# Side-chain requirements of a minibinder for a bacterial PIN domain

The target was a bacterial PIN domain-containing protein, represented by a sequence that may cover only one domain: MATKIVVDTSVFVSALIGSRGPSRELIRLCLKGEYQPLMGNALFCEYESVIFRDEVQAKCSLTQDEIIVLFEAFLSVNQWINIYYLWRPNLQDEADNHLIELALAGNASFIVTNNVRDFQNSELLFPALSIFKPEQIIRS

Its binding site was largely helical and mixed aliphatic side chains with charged and small polar ones. The starting design was a minibinder of 63 residues: SPDDEYAKRRLNAFLEENGLDEADQAFLRKLFEILRSKYGGLSISDLVDKAISKFTFTISKFN

Modelled complex:
């Protein structure tokens, strides 16, 4: 069984913008089934709100239709997780709570993000859930 | 179903012709199912063509 992960929007955006590197390699490994990425409603909405921003489109030299193709392709290998943690106020309003909620609900081993510092408190609260940059996963 | 068998034959032929492995087959199959759900009005042949085109573009982009 492939290791379950949550892929933060920053990693997908970095892969879209298109320099060769760890973010692109991570997405490629997900497409190849080496990792099982998880998706939930909140993360999906964040992806949609971010990837179609003018500044992202300008940086990646892709049309909107091409971005839709790549997003649909990535979604096709994600496992959809239904999340009910939004009814637990003690997790409300923490930075990136939706990623932590998804990872816990789906039993992910890692959240992969370019913004590891945003998750310092979550590692103290949930020590079984690791937070990595893409380069930490690819080189291991 | 006849449509399911047709799609399997076309997708498998594409995978074999291009030397693609079981992981690529799994990805292409998942992509086909998403597209089939989204584009329910297209013929099975058009859906297969669309899946192959999107697969090829995606692999090229993230390779």
């Amino acid at each position: 069984m492939a290791t379950k992960i949550v892929v933060d929007t920053s990693v997908f955006v970095s892969a879209l913008i298109g320099s060769r590197g760890p973010s692109r390699e991570l997405i490629r490994l997900c497409l190849k089934g080496e990792y099982q990425p998880l998706m939930g409603n909140a993360l999906f909405c964040e992806y949609e709100s971010v990837i179609f921003r003018d500044e992202v489109q300008a940086k990646c030299s892709l049309t909107q239709d091409e971005i839709i193709v790549l997003f649909e392709a990535f979604l096709s290998v994600n496992q959809w997780i239904n999340i009910y943690y939004l009814w637990r106020p003690n997790l409300q309003d923490e930075a990136d709570n939706h990623l932590i909620e998804l990872a816990l609900a789906g039993n992910a081993s890692f959240i992969v993000t370019n913004n590891v510092r945003d998750f310092q408190n979550s590692e103290l609260l949930f020590p079984a859930l690791s937070i990595f940059k893409p380069e930490q996963i690819i080189r291991s | 179903s006849p449509d399911d068998e047709y799609a399997k034959r076309r997708l498998n032929a594409f995978l074999e012709e291009n030397g693609l492995d079981e992981a690529d087959q799994a990805f292409l199959r998942k992509l086909f199912e998403i597209l089939r759900s989204k584009y329910g009005g297209l013929s099975i042949s058009d859906l297969v063509d669309k899946a192959i085109s999107k697969f090829t573009f995606t692999i090229s982009k993230f390779n």

All structures and binding outcomes described here were computed, and none was measured. Each candidate added one mutation to the running best and was compared with it.

## The end of helix 3

The first candidate carried K61F. The binder's lysine had lain against target L16 and L70, donated a hydrogen bond to the L16 backbone and sat near target R24. The mutation was predicted to improve binding greatly and was carried forward. The phenylalanine contacted target R24, L62 and L70, while binder F62 exchanged contact with target A15 for R28. Replacing a positive charge beside an arginine with a nonpolar ring probably outweighed the lost hydrogen bond.

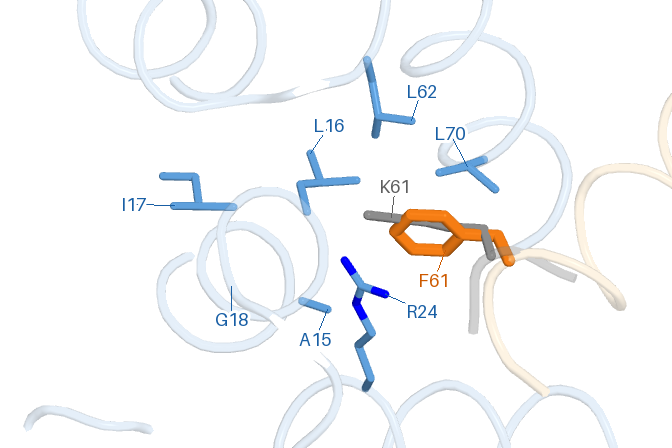
K61F, with the old side chain in gray, the new one in orange and target residues including L16, R24, L62 and L70 in blue. Only one of the repeated predictions is pictured each time, with dashes for its possible hydrogen bonds; some don't hold up in repeat predictions, and the text doesn't count them.

F62Q changed the neighboring ring, which rested among target R24, I27, R28, L31 and L70. It was predicted to impair binding severely. No reliable bound arrangement emerged, so new contacts could not be assigned, but a polar amide was presumably a poor match for this hydrocarbon-lined pocket.

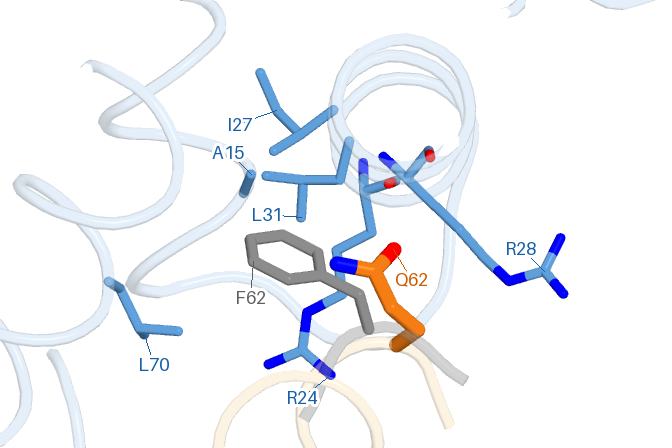
F62Q beside target R24, I27, R28, L31 and L70.

F62W offered the same pocket a larger aromatic side chain. A large impairment of binding was again predicted, and the placement of the binder was again uncertain. The indole may have been too bulky.

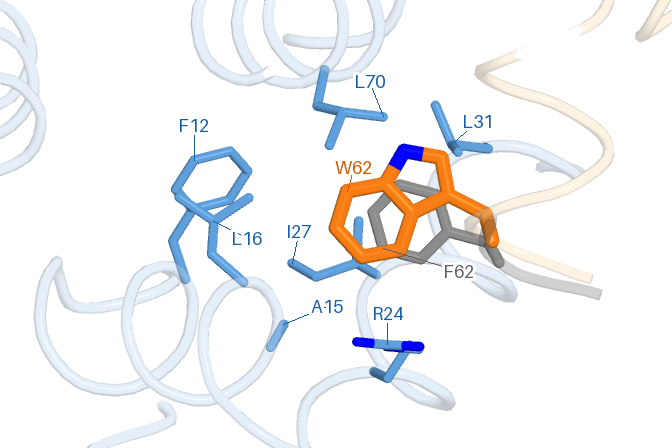
F62W among target F12, A15, L16, R24, I27, L31 and L70.

## The first turns of helix 2

Binder F27 spanned target L31, A73 and V77, and F27I replaced it with a smaller, branched residue. This was predicted to impair binding greatly. The isoleucine reached only target L31. The binder's own L31 shifted from target S76 to A73, binder K30 lost target V77, and binder K54 lost its salt bridge to target E72. The ring's reach seemed to help seat the whole helix.

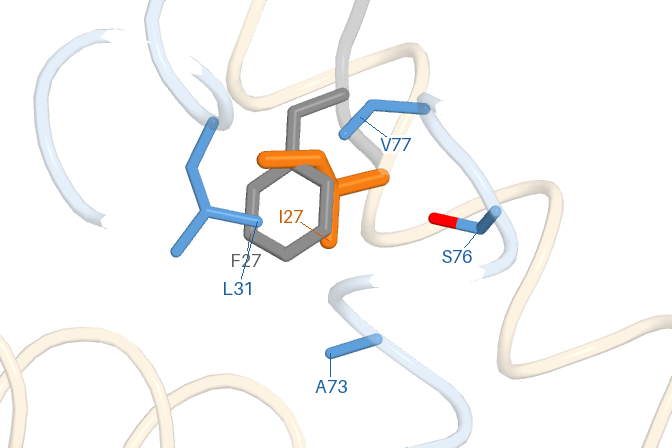
F27I with target L31, A73, S76 and V77.

K30T shortened a binder lysine that lay along target S76 and V77. Predicted binding was strongly impaired. Threonine retained only S76, a contact that binder L31 now lost. The lysine's long hydrocarbon stem probably served as a packing surface, and threonine is also less favorable in a helix.

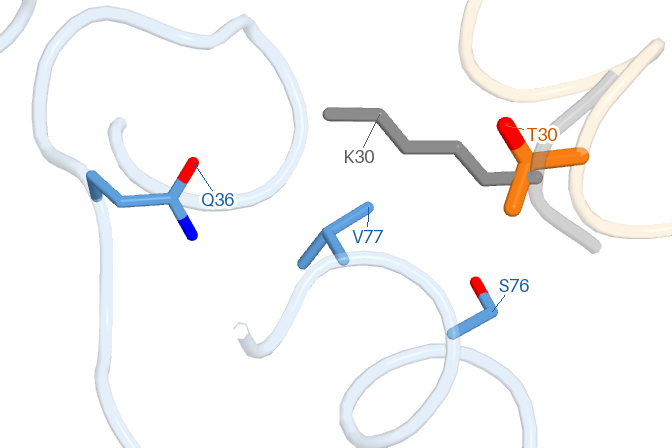
K30T near target Q36, S76 and V77.

A23Y enlarged a binder alanine that sat against target K32. The substitution was predicted to impair binding markedly. Tyrosine still touched K32, and binder F61 gained a backbone hydrogen bond to target R24, so the contacts did not explain the result.

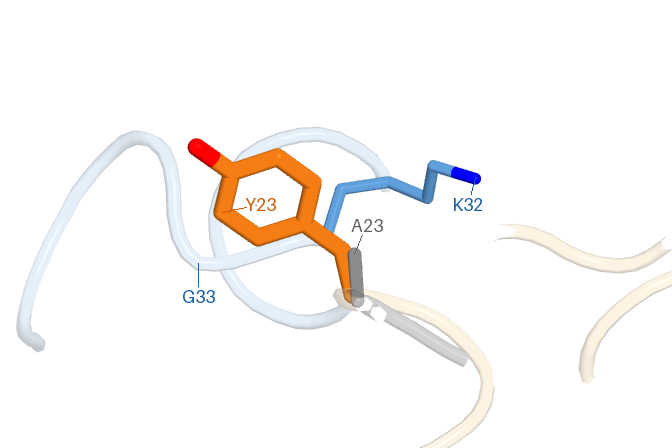
A23Y next to target K32 and G33.

## Polar contacts with target E72 and K32

In helix 3, K54Q neutralized a lysine that touched target V69 and formed a salt bridge with target E72. This candidate was predicted to improve binding and became the running best. Glutamine kept V69 and hydrogen-bonded to E72, while binder Y39 came against E72 and binder F61 reached target A15. The neutral amide may have satisfied the carboxylate while letting the surrounding residues settle closer.

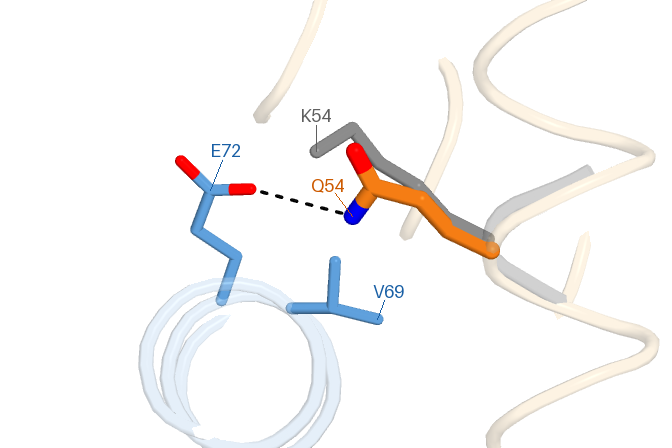
K54Q with target V69 and E72.

D24T replaced a helix 2 aspartate that was paired with target K32. It was predicted to impair binding. Threonine made no persistent target contact, and binder F61 drew away from target A15. The salt bridge therefore appeared useful, even though binder D21 offered the same lysine another partner.

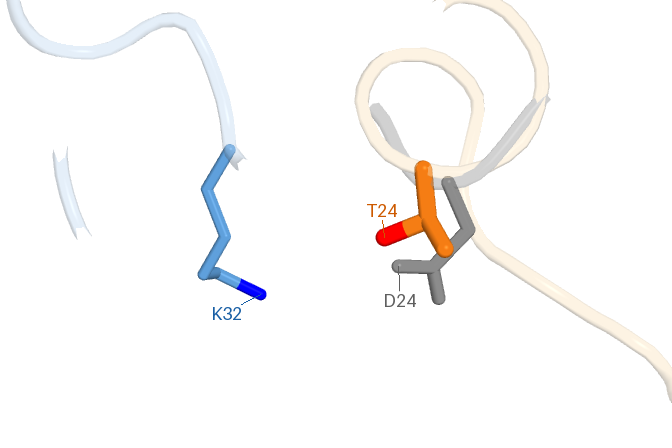
D24T opposite target K32.

K38S removed the binder lysine that still formed a salt bridge with target E72. Predicted binding was essentially unchanged, and the running best kept K38. Serine had no lasting contact with the target, suggesting that this ion pair contributed little overall.

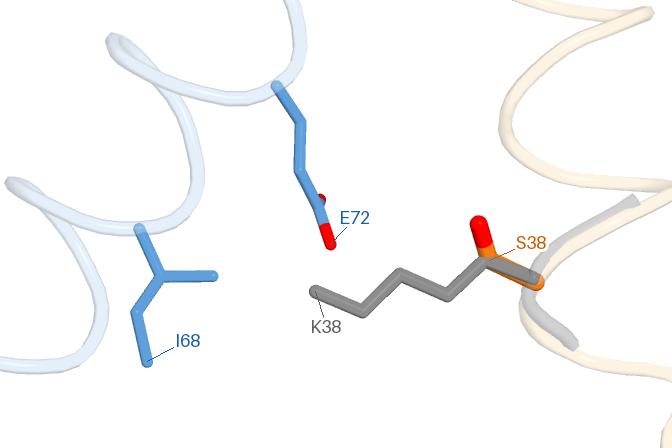
K38S near target I68 and E72.

K38R exchanged the same partner of target E72 for another positive residue. It too made no appreciable difference to predicted binding and was not retained. Arginine preserved the salt bridge and added packing against E72, while binder F61 lost target A15. Taken with serine, this pointed to a tolerant position.

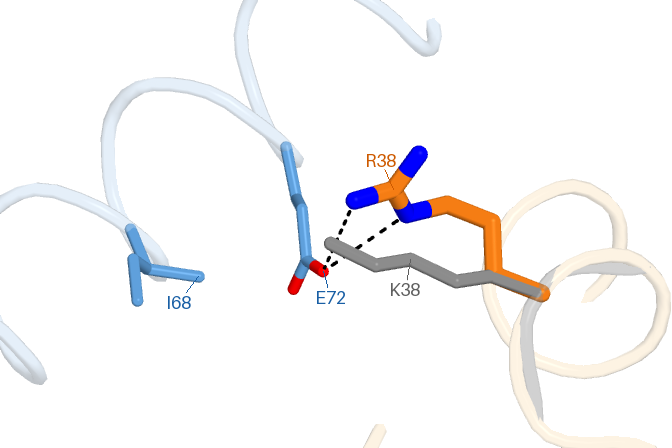
K38R near target I68 and E72.

## The hydrophobic face and its margins

F62L put an aliphatic residue in place of the ring enclosed by target R24, I27, R28, L31 and L70. Binding was predicted to stay about the same, and F62 remained. Leucine kept all these partners except L70, and binder F61 lost target A15. The pocket seemed to need a nonpolar group of suitable size more than it needed aromaticity.

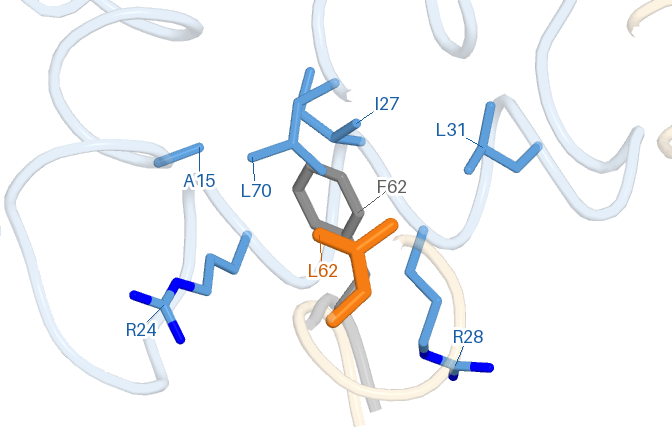
F62L among target R24, I27, R28, L31 and L70.

L35E altered a helix 2 leucine that only grazed target E72. The predicted impairment of binding was large. The new carboxylate lay close to that of E72, binder Y39 lost both its hydrogen bond and its packing with E72, and binder I34 lost target L75. Charge repulsion probably disturbed this region, showing how a position with little direct contact could still matter.

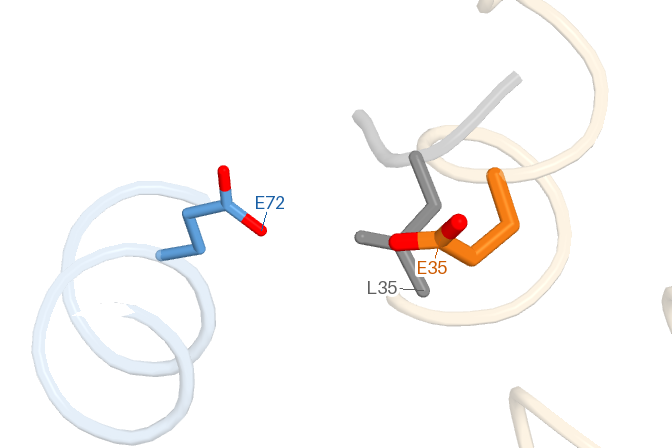
L35E beside target E72.

F61L reduced the binder ring that touched target A15, R24, L62 and L70. This mutation was predicted to impair binding. Leucine held on to target R24 and L70 but reached neither A15 nor L62. Phenylalanine's advantage over the original lysine thus probably involved broader coverage as well as the removal of charge.

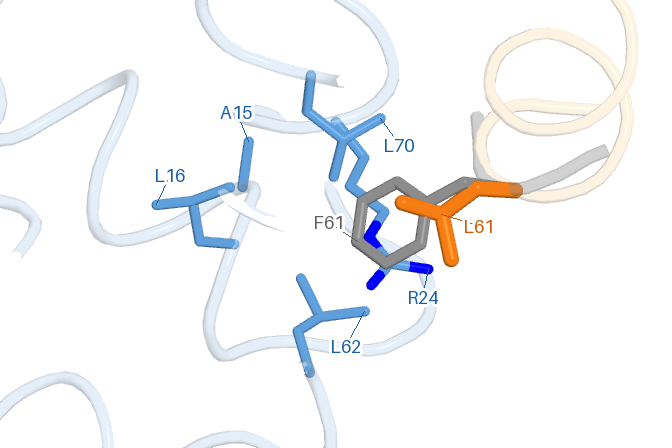
F61L with target A15, L16, R24, L62 and L70.

F62W was then tested in the design containing Q54, where the phenylalanine still contacted target R24, I27, R28, L31 and L70. As before, it was predicted to impair binding severely. This time contacts could be assigned: tryptophan gained target F12, A15 and L16 but lost R28, and binder F61 lost A15. Touching more residues did not mean fitting better, and the indole may have crowded its neighbor.

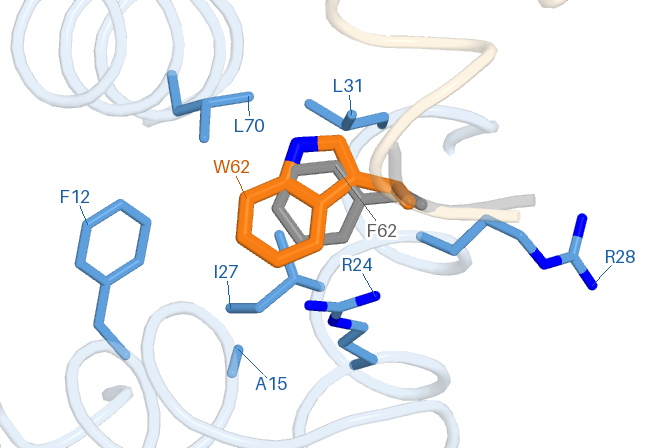
F62W with target F12, A15, R24, I27, R28, L31 and L70.

F27M substituted a flexible chain for the binder ring that bridged target L31, A73 and V77. Binding was predicted to be greatly impaired. Methionine kept target L31 and V77 but missed A73. Binder K30 and F61 lost target V77 and A15, respectively, while binder L31 gained target E72. Both replacements for F27 had lost A73, suggesting that this patch called for a broad, rigid ring.

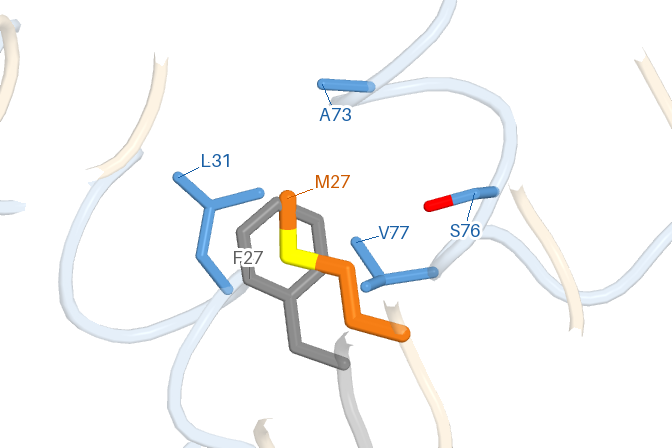
F27M with target L31, A73, S76 and V77.

K50E reversed the charge of a helix 3 residue that had no stable contact with the target. It was predicted to impair binding. Glutamate made no such contact either, yet binder I34 lost target L75 and binder Y39 lost its interactions with target E72. The effect was presumably indirect, acting through longer-range electrostatics or the arrangement of the binder's helices.

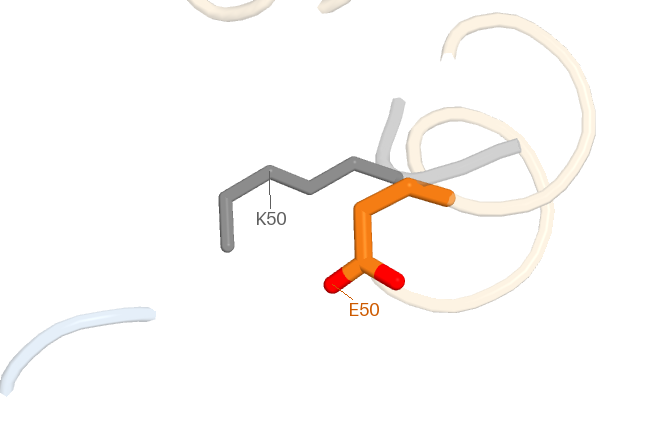
K50E, with no target residue close enough to be drawn.

L31K introduced a charge at the binder leucine that rested on target A73. Predicted binding was impaired. Lysine only brushed target V69 and A73. Binder K30 gained a hydrogen bond to the backbone of target S76 but left V77, binder I34 left target L75, and binder Y39 lost its hydrogen bond to target E72. A long, flexible side chain probably could not reproduce leucine's compact fit.

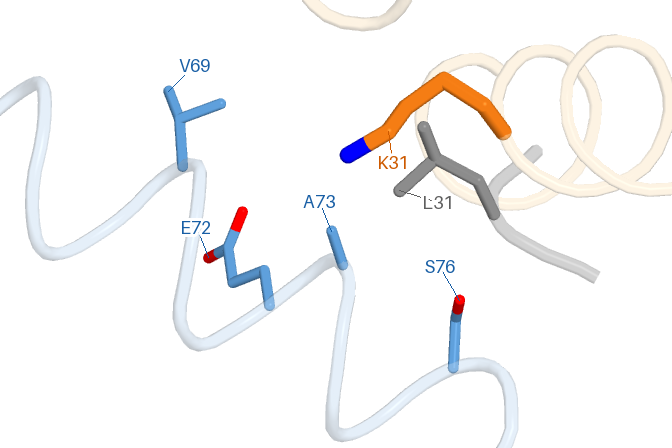
Binder mutation L31K near target V69, E72, A73 and S76.

L31M kept that same position over target A73 nonpolar. It was predicted to impair binding greatly. Methionine still touched A73, but binder I34 lost target L75, and binder Y39 lost both packing and hydrogen bonding with target E72. Since both unbranched replacements fared poorly, leucine's shape seemed important. The contacts did not clearly explain why methionine cost more than lysine.

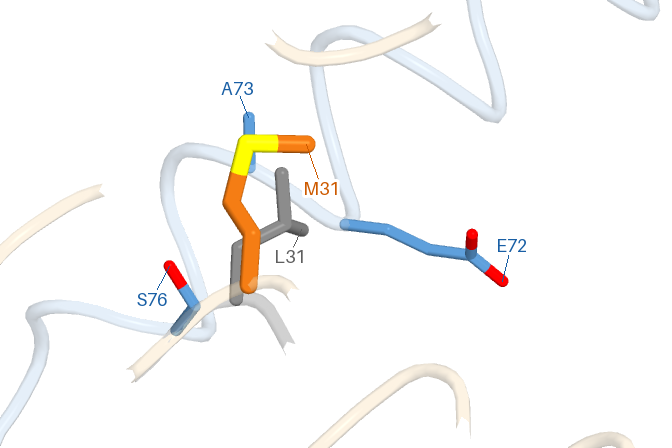
Binder mutation L31M near target E72, A73 and S76.

## The interface as a whole

The best design overall combined K61F and K54Q, had a confidently modelled interface and was predicted to bind far better than the start: SPDDEYAKRRLNAFLEENGLDEADQAFLRKLFEILRSKYGGLSISDLVDKAISQFTFTISFFN

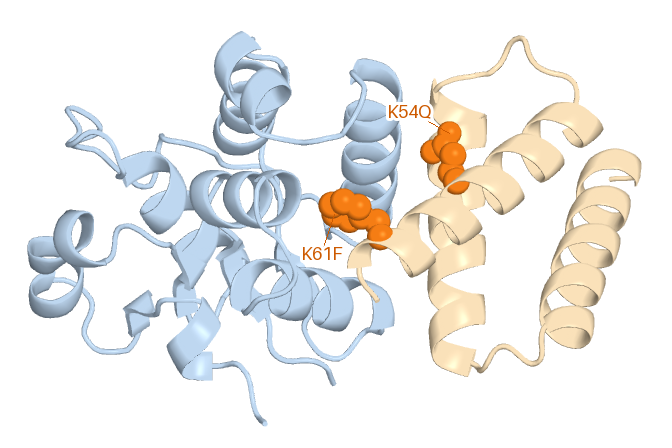
The final complex, with the target in pale blue, the binder in pale orange and the side chains changed by K54Q and K61F as orange spheres.

The predictions favored a closely fitted nonpolar face across binder helices 2 and 3. Phenylalanine was preferred at position 27, over target L31, A73 and V77, and at position 61, beside target R24, L62 and L70. Binder position 62 accepted phenylalanine or leucine, position 31 favored leucine, and position 30 favored the long chain of lysine. Binder I34, F57 and T58 completed this face, although their preferences were not tested.

Around it, the predictions favored a small residue at binder position 23 and an aspartate at 24, both facing target K32. Near target E72, glutamine was preferred to lysine at position 54, whereas position 38 tolerated lysine, arginine or serine. They argued against a positive charge at binder position 61, negative charges at 35 and 50, a polar or oversized residue at 62, and the assumption that another hydrophobic side chain would serve equally well at 27, 31 or 61.